Changing a minibinder against CcmA, a few residues at a time

The target is the cell shape determination protein CcmA from unclassified Desulfobacteraceae, or possibly one domain of it: MSKKKESKNLSIIDSDLKIEGKLESKGRLVIKGTVRGSIIGETIIIAEGGNVCSDAQVASITIGGSFEGDITASNELIILSTGKCSGKASCKDLVVENGGVLNADVTW

The starting design is a minibinder of 76 residues: PRYVTIEIEYDDGSVETFEIPLDDRKPYAFQFDERDNRHFRLAELNETGTLPVPIDFPAVLGGRPIKRVRLHFGSD

Predicted structure:
């Protein structure tokens, strides 16, 4: 019996939203606004303009905006050309695009 | 011994791969700073100091435009 299941749902925190608290998502979560607190998710995308300050436990996270805090990624951390990430991170795969800024200790 | 695999993808889509051997009995971290993906160093997580890996993507690869850098930290 297969247990591999990933939600196909898409959630969007639009640019006007400011959220403080605990976010949980089993699908794709796109952050264009401001989030502070903690995040537990699967696939997180911080769009250009997004601003996140949190501890995050995810499978994969792609940063095109700004992130500050601690990231635990069971799979992949990607810093896009517009992305800025600082703090601490752990991951199995790290991708930094030309122009992306990573100021962090990265462990595995 | 374990390895960190570094993949550099160029704007033309070609990829070069490097492997850095690590002592699998030691904890490591890659340290990135404000200089983005041009400079990062390998550090041993203890009080005996750091062992920076002097990876400068333009100098290592002849200055060809780089699209992205990938580090893989897994087994195999």
């Amino acid at each position: 019996m297969s247990k591999k299941k990933e939600s196909k749902n898409l959630s969007i925190i639009d640019s006007d939203l400011k959220i403080e608290g605990k976010l949980e998502s089993k699908g794709r979560l796109v952050i264009k606004g401001t989030v502070r607190g903690s995040i537990i998710g699967e696939t997180i995308i911080i769009a250009e303009g997004g601003n996140v300050c949190s501890d995050a436990q995810v499978a994969s996270i792609t940063i095109g905006g700004s992130f500050e805090g601690d990231i635990t990624a069971s799979n992949e951390l990607i810093i896009l050309s517009t992305g800025k990430c600082s703090g601490k991170a752990s991951c199995k795969d790290l991708v930094v695009e030309n122009g992306g800024v990573l100021n962090a200790d990265v462990t595995w | 011994p374990r390895y960190v695999t570094i993949e550099i993808e160029y704007d033309d889509g070609s990829v070069e791969t490097f492997e850095i051997p690590l002592d699998d009995r030691k904890p490591y971290a890659f340290q990135f700073d404000e200089r983005d993906n041009r400079h990062f160093r390998l550090a041993e997580l203890n009080e005996t100091g750091t062992l920076p890996v002097p990876i400068d993507f333009p100098a290592v690869l002849g200055g060809r435009p780089i699209k992205r850098v990938r580090l893989h930290f897994g087994s195999d």

The site is the target's C-terminal stretch, C91 to W108, and residues numbered in that range always belong to the target. The binder's fifth strand pairs with it through backbone hydrogen bonds from K67, V69, L71 and F73 to N98, V96, L94 and K92. A binder loop adds backbone bonds from F30 and F32 to V106 and A104, while binder residues V4, L22, Y28, F30 and F73 gather around W108.

All structures and binding effects here come from computation, not measurement. Each design is made from the best one so far, called the parent, and compared with it.

When F32M and F57V are introduced into the starting design, predicted binding improves. In the binder's loop, F32 lay against L94, L102 and V106. M32 meets V96 instead, and its backbone bond moves from A104 to L102. The binder shifts, with Y28 replacing F30 as the backbone partner of V106. Position 57, on the fourth strand, has no steady contact before or after. Flexible methionine may let the loop settle differently, though neither change is isolated. Both carry forward.

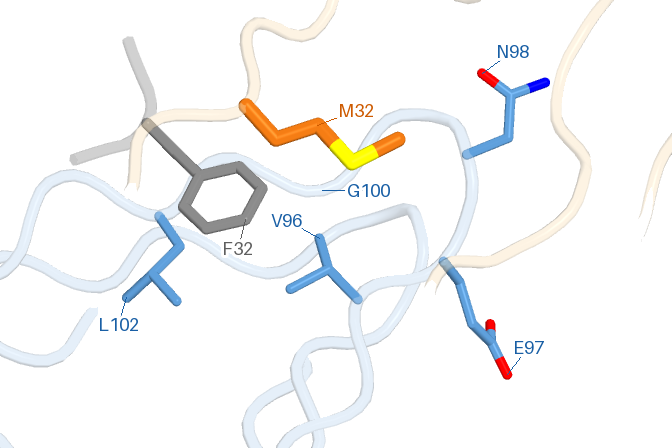
F32M near target V96, E97, N98, G100 and L102, with the old binder overlaid on the new pose, the old side chain gray, the new one orange and target residues blue. Throughout, dashed lines are the polar contacts of just the one model drawn; the text goes by what most predictions agree on, which may be fewer bonds.

The design with R2K and I55L is predicted to bind less tightly than the parent. Neither position, on the first and fourth strands, holds a steady target contact in either version. M32 loses its backbone bond to L102, but the contacts do not show why such conservative changes would cause that. The parent stays.

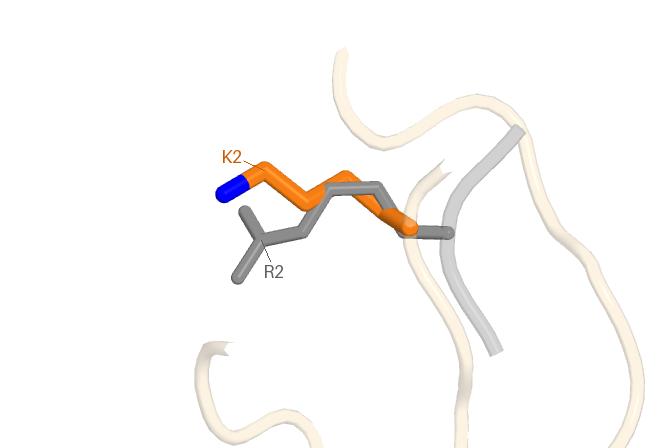
R2K, with no target residue close enough to be drawn.

Together, P27V and N46R reduce the computed affinity. Loop residue P27 brushed V106 and T107, whereas valine makes no lasting contact, and loop position 46 makes none either way. The binder shifts, losing Y28's bond to V106 and some packing on W108, while I55 and V57 reach L102 and V96. Proline's rigidity may have helped hold the loop in place. Neither change is kept.

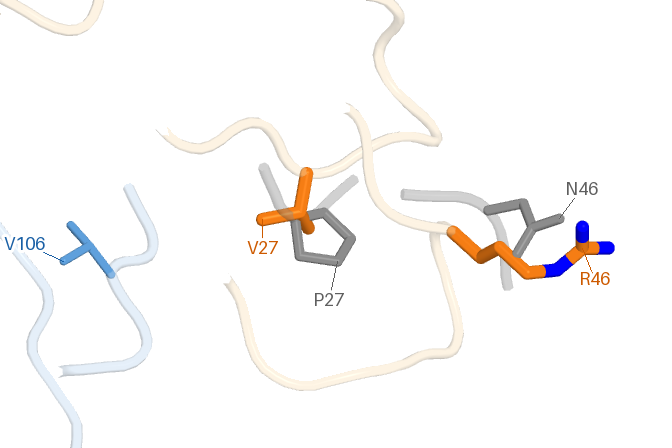
P27V and N46R with target V106, the old binder overlaid on the new pose.

With Q31D and V69A, the modelled grip loosens. Loop residue Q31 grazed L102, and aspartate gives that up. A69 keeps the fifth strand's backbone bond to V96, but the binder moves, trading Y28's contacts with V106 and W108 for others, including a bond from L51 to V106. Alanine favors strands less than valine does, which may contribute. The parent stands.

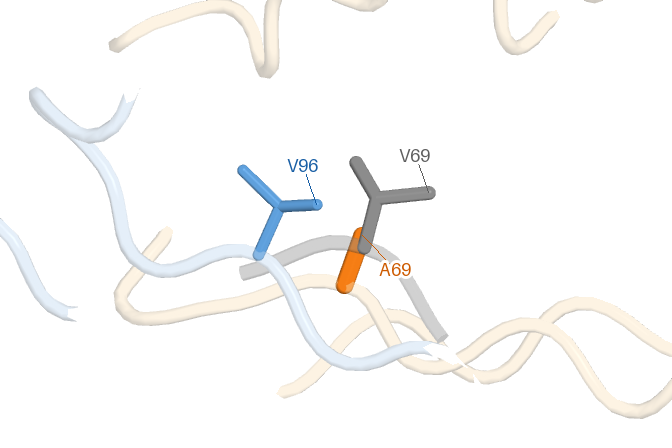
V69A beside target V96.

When R70W, L71M and F73Y enter the parent, predicted binding is greatly weakened. These fifth-strand positions were all engaged: R70 lay on V95, L71 paired with L94, and F73 nestled among C91, K92, V106 and W108. The variant cannot be placed reliably, so its contacts are unknown. Burying tyrosine's hydroxyl could be costly, but any of the changes may be responsible. All are dropped.

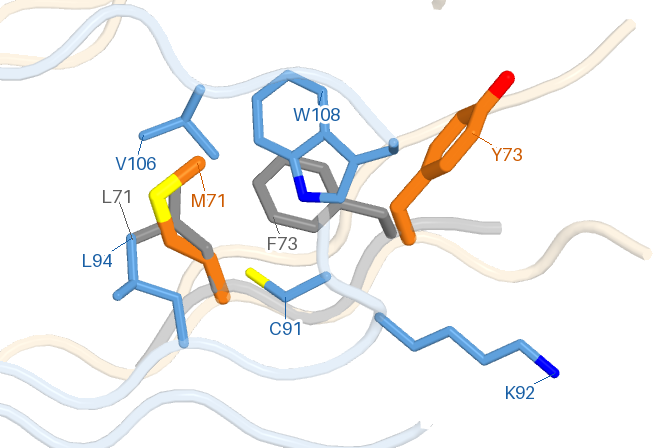
F73Y and L71M with target C91, K92, L94, V106 and W108.

The design carrying P52N, I55L and K67R is expected to bind more tightly than the parent. Positions 52 and 55 had no steady contacts. Now N52 hydrogen-bonds to D105, and L55 rests on V96 and pairs with the backbone of L102. R67 retains the backbone bond to N98. The binder shifts, and L51 takes over from Y28 at V106.

Proline lacks a backbone NH and often disrupts strands, so removing it plausibly helps the fourth strand line up along the target. I55L was earlier part of a losing design, which suggests that context matters, though no single change can take the credit. All three carry forward.

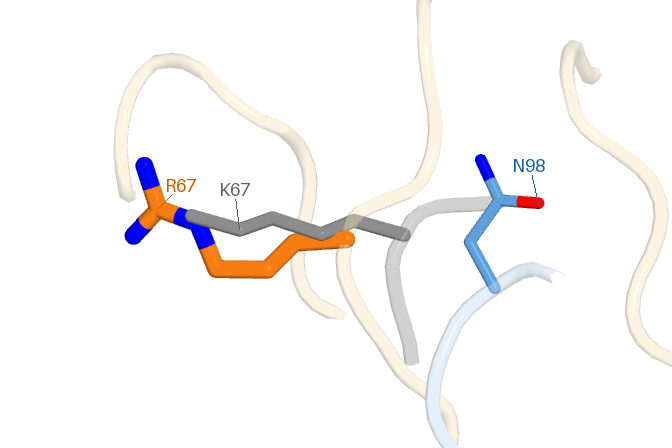
K67R beside target N98.

In the modelled complex, L55F with D56Y lowers affinity. On the fourth strand, F55 preserves leucine's contacts with V96 and L102, while Y56 loses aspartate's light touch on G100 and V101. H72 also loses its bond to the K92 backbone. The aromatic rings may be too bulky here, although the contacts do not establish that. The parent is retained.

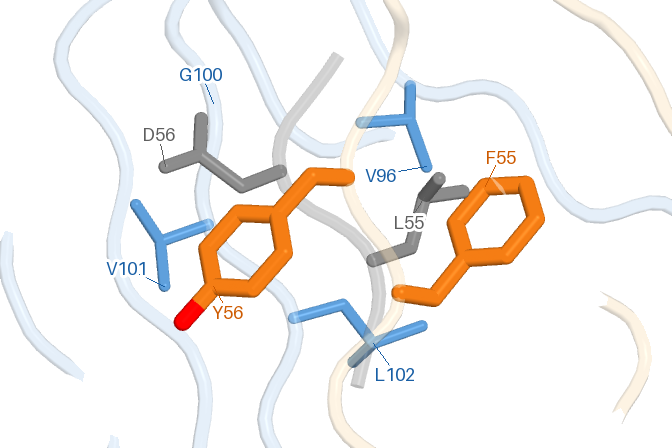
L55F and D56Y with target V96, G100, V101 and L102.

With N46R and P54Q, the predicted grip tightens. Loop position 46 still has no steady contact, and Q54 only skims L102 and N103, as proline did. The gains appear farther along the fourth strand: L55 now packs against L102, and V57 forms backbone bonds with G99 and G100. Losing another proline may let the strand pairing extend, though a contribution from R46 cannot be excluded. This becomes the parent.

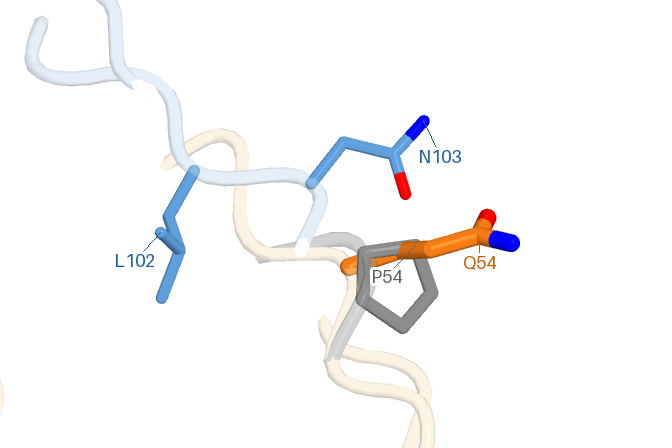
P54Q beside target L102 and N103.

When P1S and T50S are introduced, predicted binding is essentially unchanged. The binder's first residue has no stable contact in either form. Loop residue T50 leaned on D105, while the smaller serine only brushes D105, V106 and T107, suggesting that this packing matters little. The parent stays.

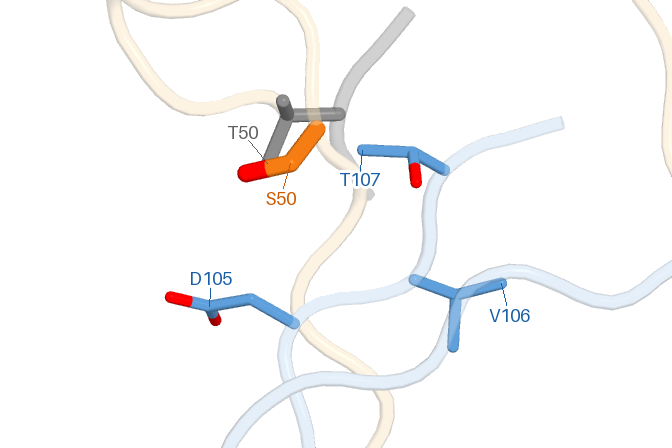
T50S with target D105, V106 and T107.

The L51N and R70M design is predicted to bind far less tightly than the parent. N51 still pairs with V106 and lies against W108, and M70 still covers V95. However, hydrogen bonds from V57 to G100, H72 to K92 and G74 to W108 disappear. A polar amide is probably a poorer neighbor for tryptophan than leucine is, though R70M may share the blame. Both are discarded.

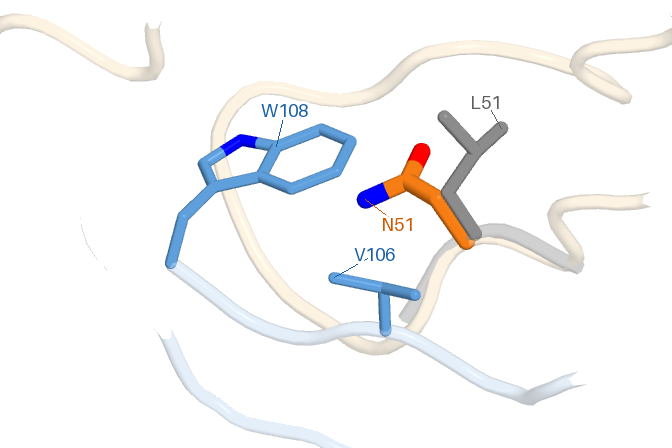
L51N beside target V106 and W108.

Y3L with L51R sharply reduces the computed affinity. On the first strand, L3 loses tyrosine's faint contact with W108. R51 keeps leucine's partners, V106 and W108, but V57 comes away from E97, G99 and G100. A charged residue at this hydrophobic spot may unsettle the whole fourth strand. The parent is unchanged.

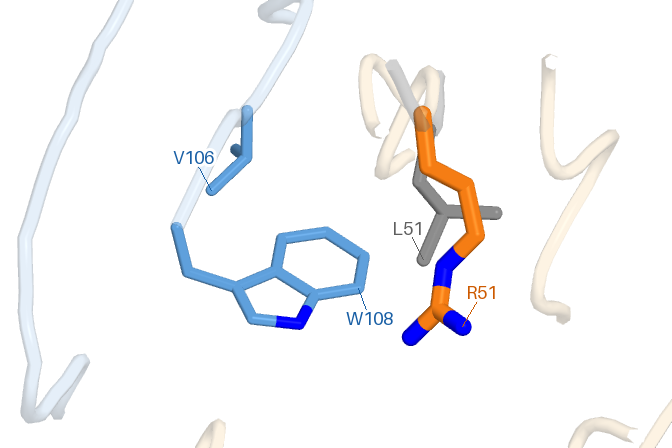
L51R beside target V106 and W108.

With L55K and F73M, the modelled grip loosens greatly. L55 packed against V96 and L102 and bonded to the latter's backbone, whereas lysine merely grazes L102. Nearby, V57 loses its bond to G99. M73 keeps most of phenylalanine's contacts and adds a hydrogen bond to W108, but no longer reaches L94. Placing a charge on a hydrophobic patch is a likely cost, perhaps compounded by losing the ring. Neither change is kept.

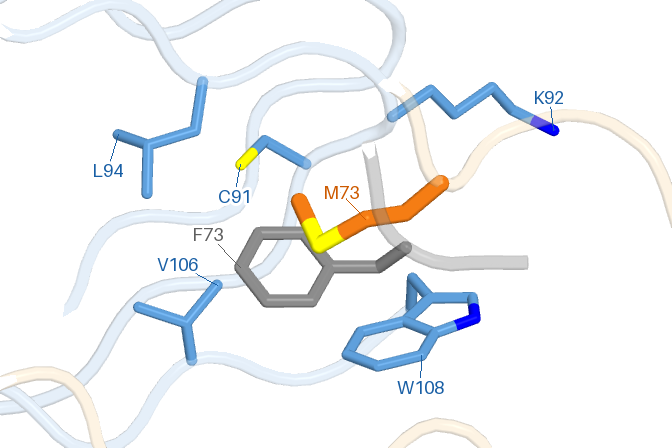
F73M among target C91, K92, L94, V106 and W108.

When T50S, R68A and S75D go into the parent, computed binding stays about the same. S50 again eases off D105. On the fifth strand, A68 trades arginine's packing on V95 and E97 for glancing contacts, and position 75 just skims W108 either way. These side chains seem to contribute little, unless their effects cancel. The parent stands.

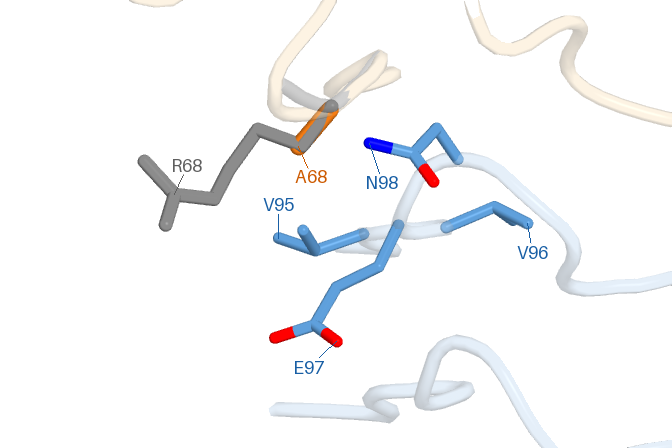
R68A with target V95, V96, E97 and N98.

The design with V53S and P58L is expected to bind much less tightly. V53 sat in the middle of the fourth strand, touching L102 and V106 and pairing with A104, while loop residue P58 hardly met N98. No dependable bound arrangement emerges for the variant. Serine offers less hydrophobic surface and less strand preference than valine, a plausible cause, although P58L could also disturb the loop. Both are dropped.

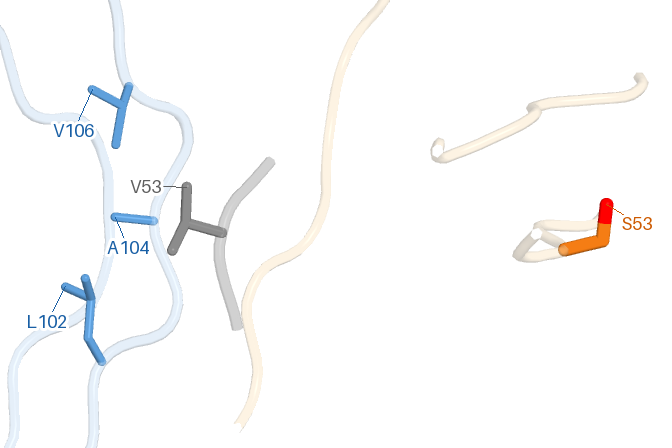
V53S with target L102, A104 and V106, the variant overlaid on the parent's pose.

For the modelled complex, T50N with L51Q brings a large drop in affinity. N50 loses threonine's contact with D105, and Q51 keeps the backbone bond to V106 but leaves W108. Farther along, L55's packing on L102 and V57's bonds to G99 and G100 go too. Since position 50 tolerated serine, the missing leucine is the likelier cause. The parent stays.

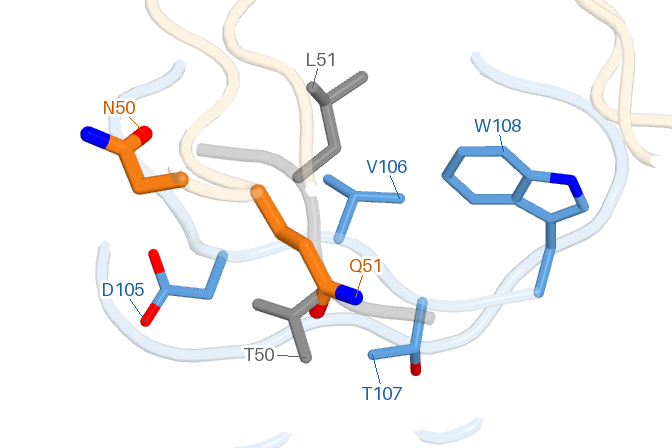
L51Q and T50N with target D105, V106, T107 and W108.

With L51V and L55V, the predicted grip loosens. V51 maintains the contacts with V106 and W108. V55 still touches V96 and pairs with L102, but its side chain no longer packs against L102, and V57 loses its bond to G100. Valine preserves the hydrophobic character but seems to lack leucine's reach. The leucines remain.

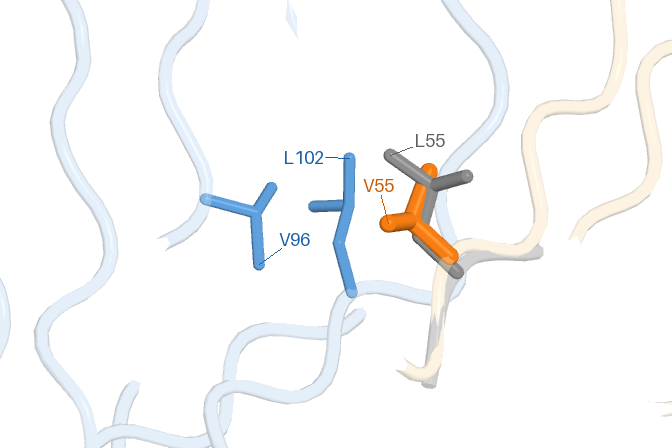
L55V beside target V96 and L102.

When R2S and L55V are introduced, predicted binding is much weaker. On the first strand, S2 still meets W108, as arginine did. V55 again gives up packing on L102, while V57 loses its bonds to G99 and G100 and F73 leaves C91. The repeat suggests that valine is too short at 55, but the contacts do not clearly explain the larger loss here. The design is set aside.

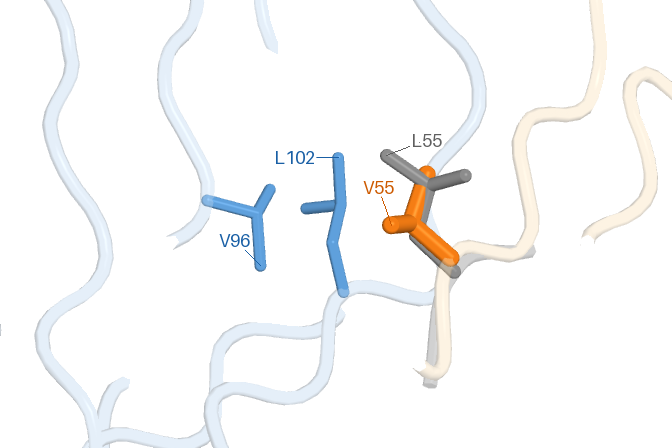
L55V with target V96 and L102.

The V69T and F73A design is predicted to hold the target far less tightly. T69 preserves the backbone bond to V96. A73 retains only the contact with W108, losing C91, K92, L94 and V106. New contacts form, including a backbone bond from binder G49 to W108, but R2 and L22 leave that tryptophan. Removing the large ring probably hollows out the hydrophobic cluster. The parent is kept.

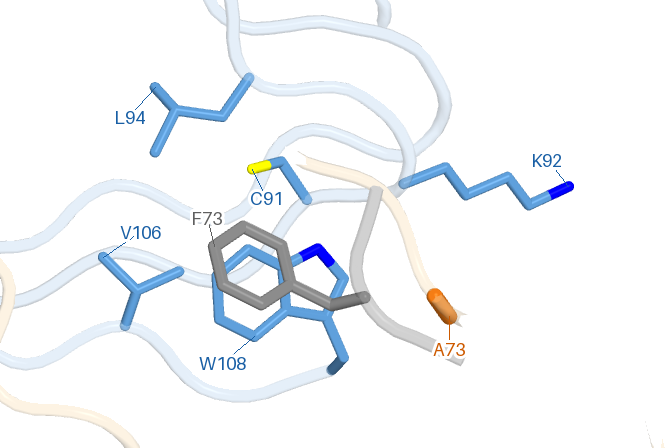
F73A among target C91, K92, L94, V106 and W108.

Y3L with H72K reduces the computed affinity. Position 3 brushes W108 in both versions. On the fifth strand, H72 hydrogen-bonded to D93 and the K92 backbone, whereas lysine only grazes them. Binder R70 gains a salt bridge to D93, and L55 loses its packing on L102. A flexible positive charge seems a poor substitute for histidine's hydrogen-bond geometry, though Y3L may contribute. Neither change is adopted.

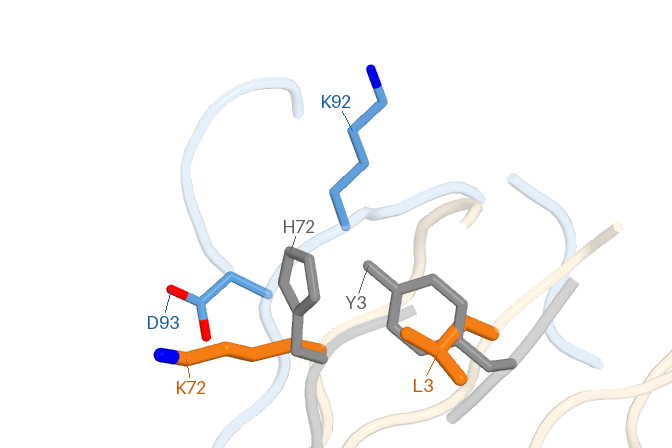
H72K and Y3L with target K92 and D93.

The best design overall carries F32M, N46R, P52N, P54Q, I55L, F57V and K67R: PRYVTIEIEYDDGSVETFEIPLDDRKPYAFQMDERDNRHFRLAELRETGTLNVQLDVPAVLGGRPIRRVRLHFGSD

It is predicted to bind far better than the starting design, and its interface is modelled with confidence. The fourth strand now occupies the stretch of target first held by the loop around binder positions 28 to 32.

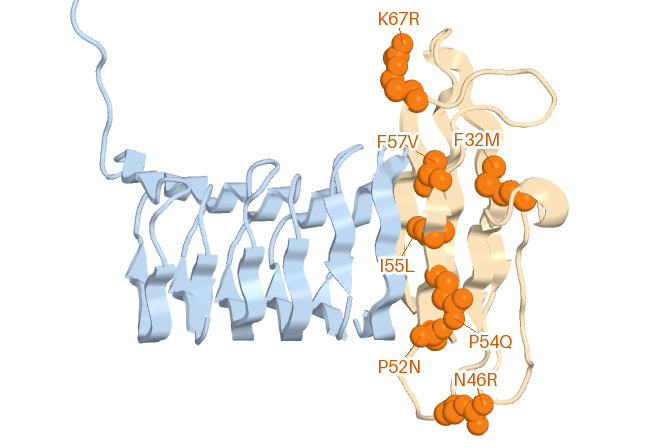
The final complex, with the target pale blue, the binder pale orange and side chains that differ from the start as orange spheres.

The predictions favor a binder that pairs a strand with each arm of the site. Binder positions 67, 69, 71 and 73 follow the target backbone from N98 to K92, and positions 51, 53, 55 and 57 follow it from V106 to G99, preferably with no proline at 52 or 54. Hydrophobic side chains fill in along these strands: leucine at 51 against W108, valine at 53 against L102 and V106, leucine at 55 across V96 and L102, valine at 57 near V96, leucine at 71 on L94, and phenylalanine at 73 among C91, L94, V106 and W108. Polar N52 and H72 suit the target's D105 and D93, while binder positions 1, 50, 68 and 75 appear to allow some variation.

Because the changes came in groups, single-position lessons remain inferences. Still, the predictions argue against polar or charged residues at 51, 53 and 55, valine or phenylalanine in place of L55, lysine at 72, and replacing F73 with alanine, methionine or tyrosine.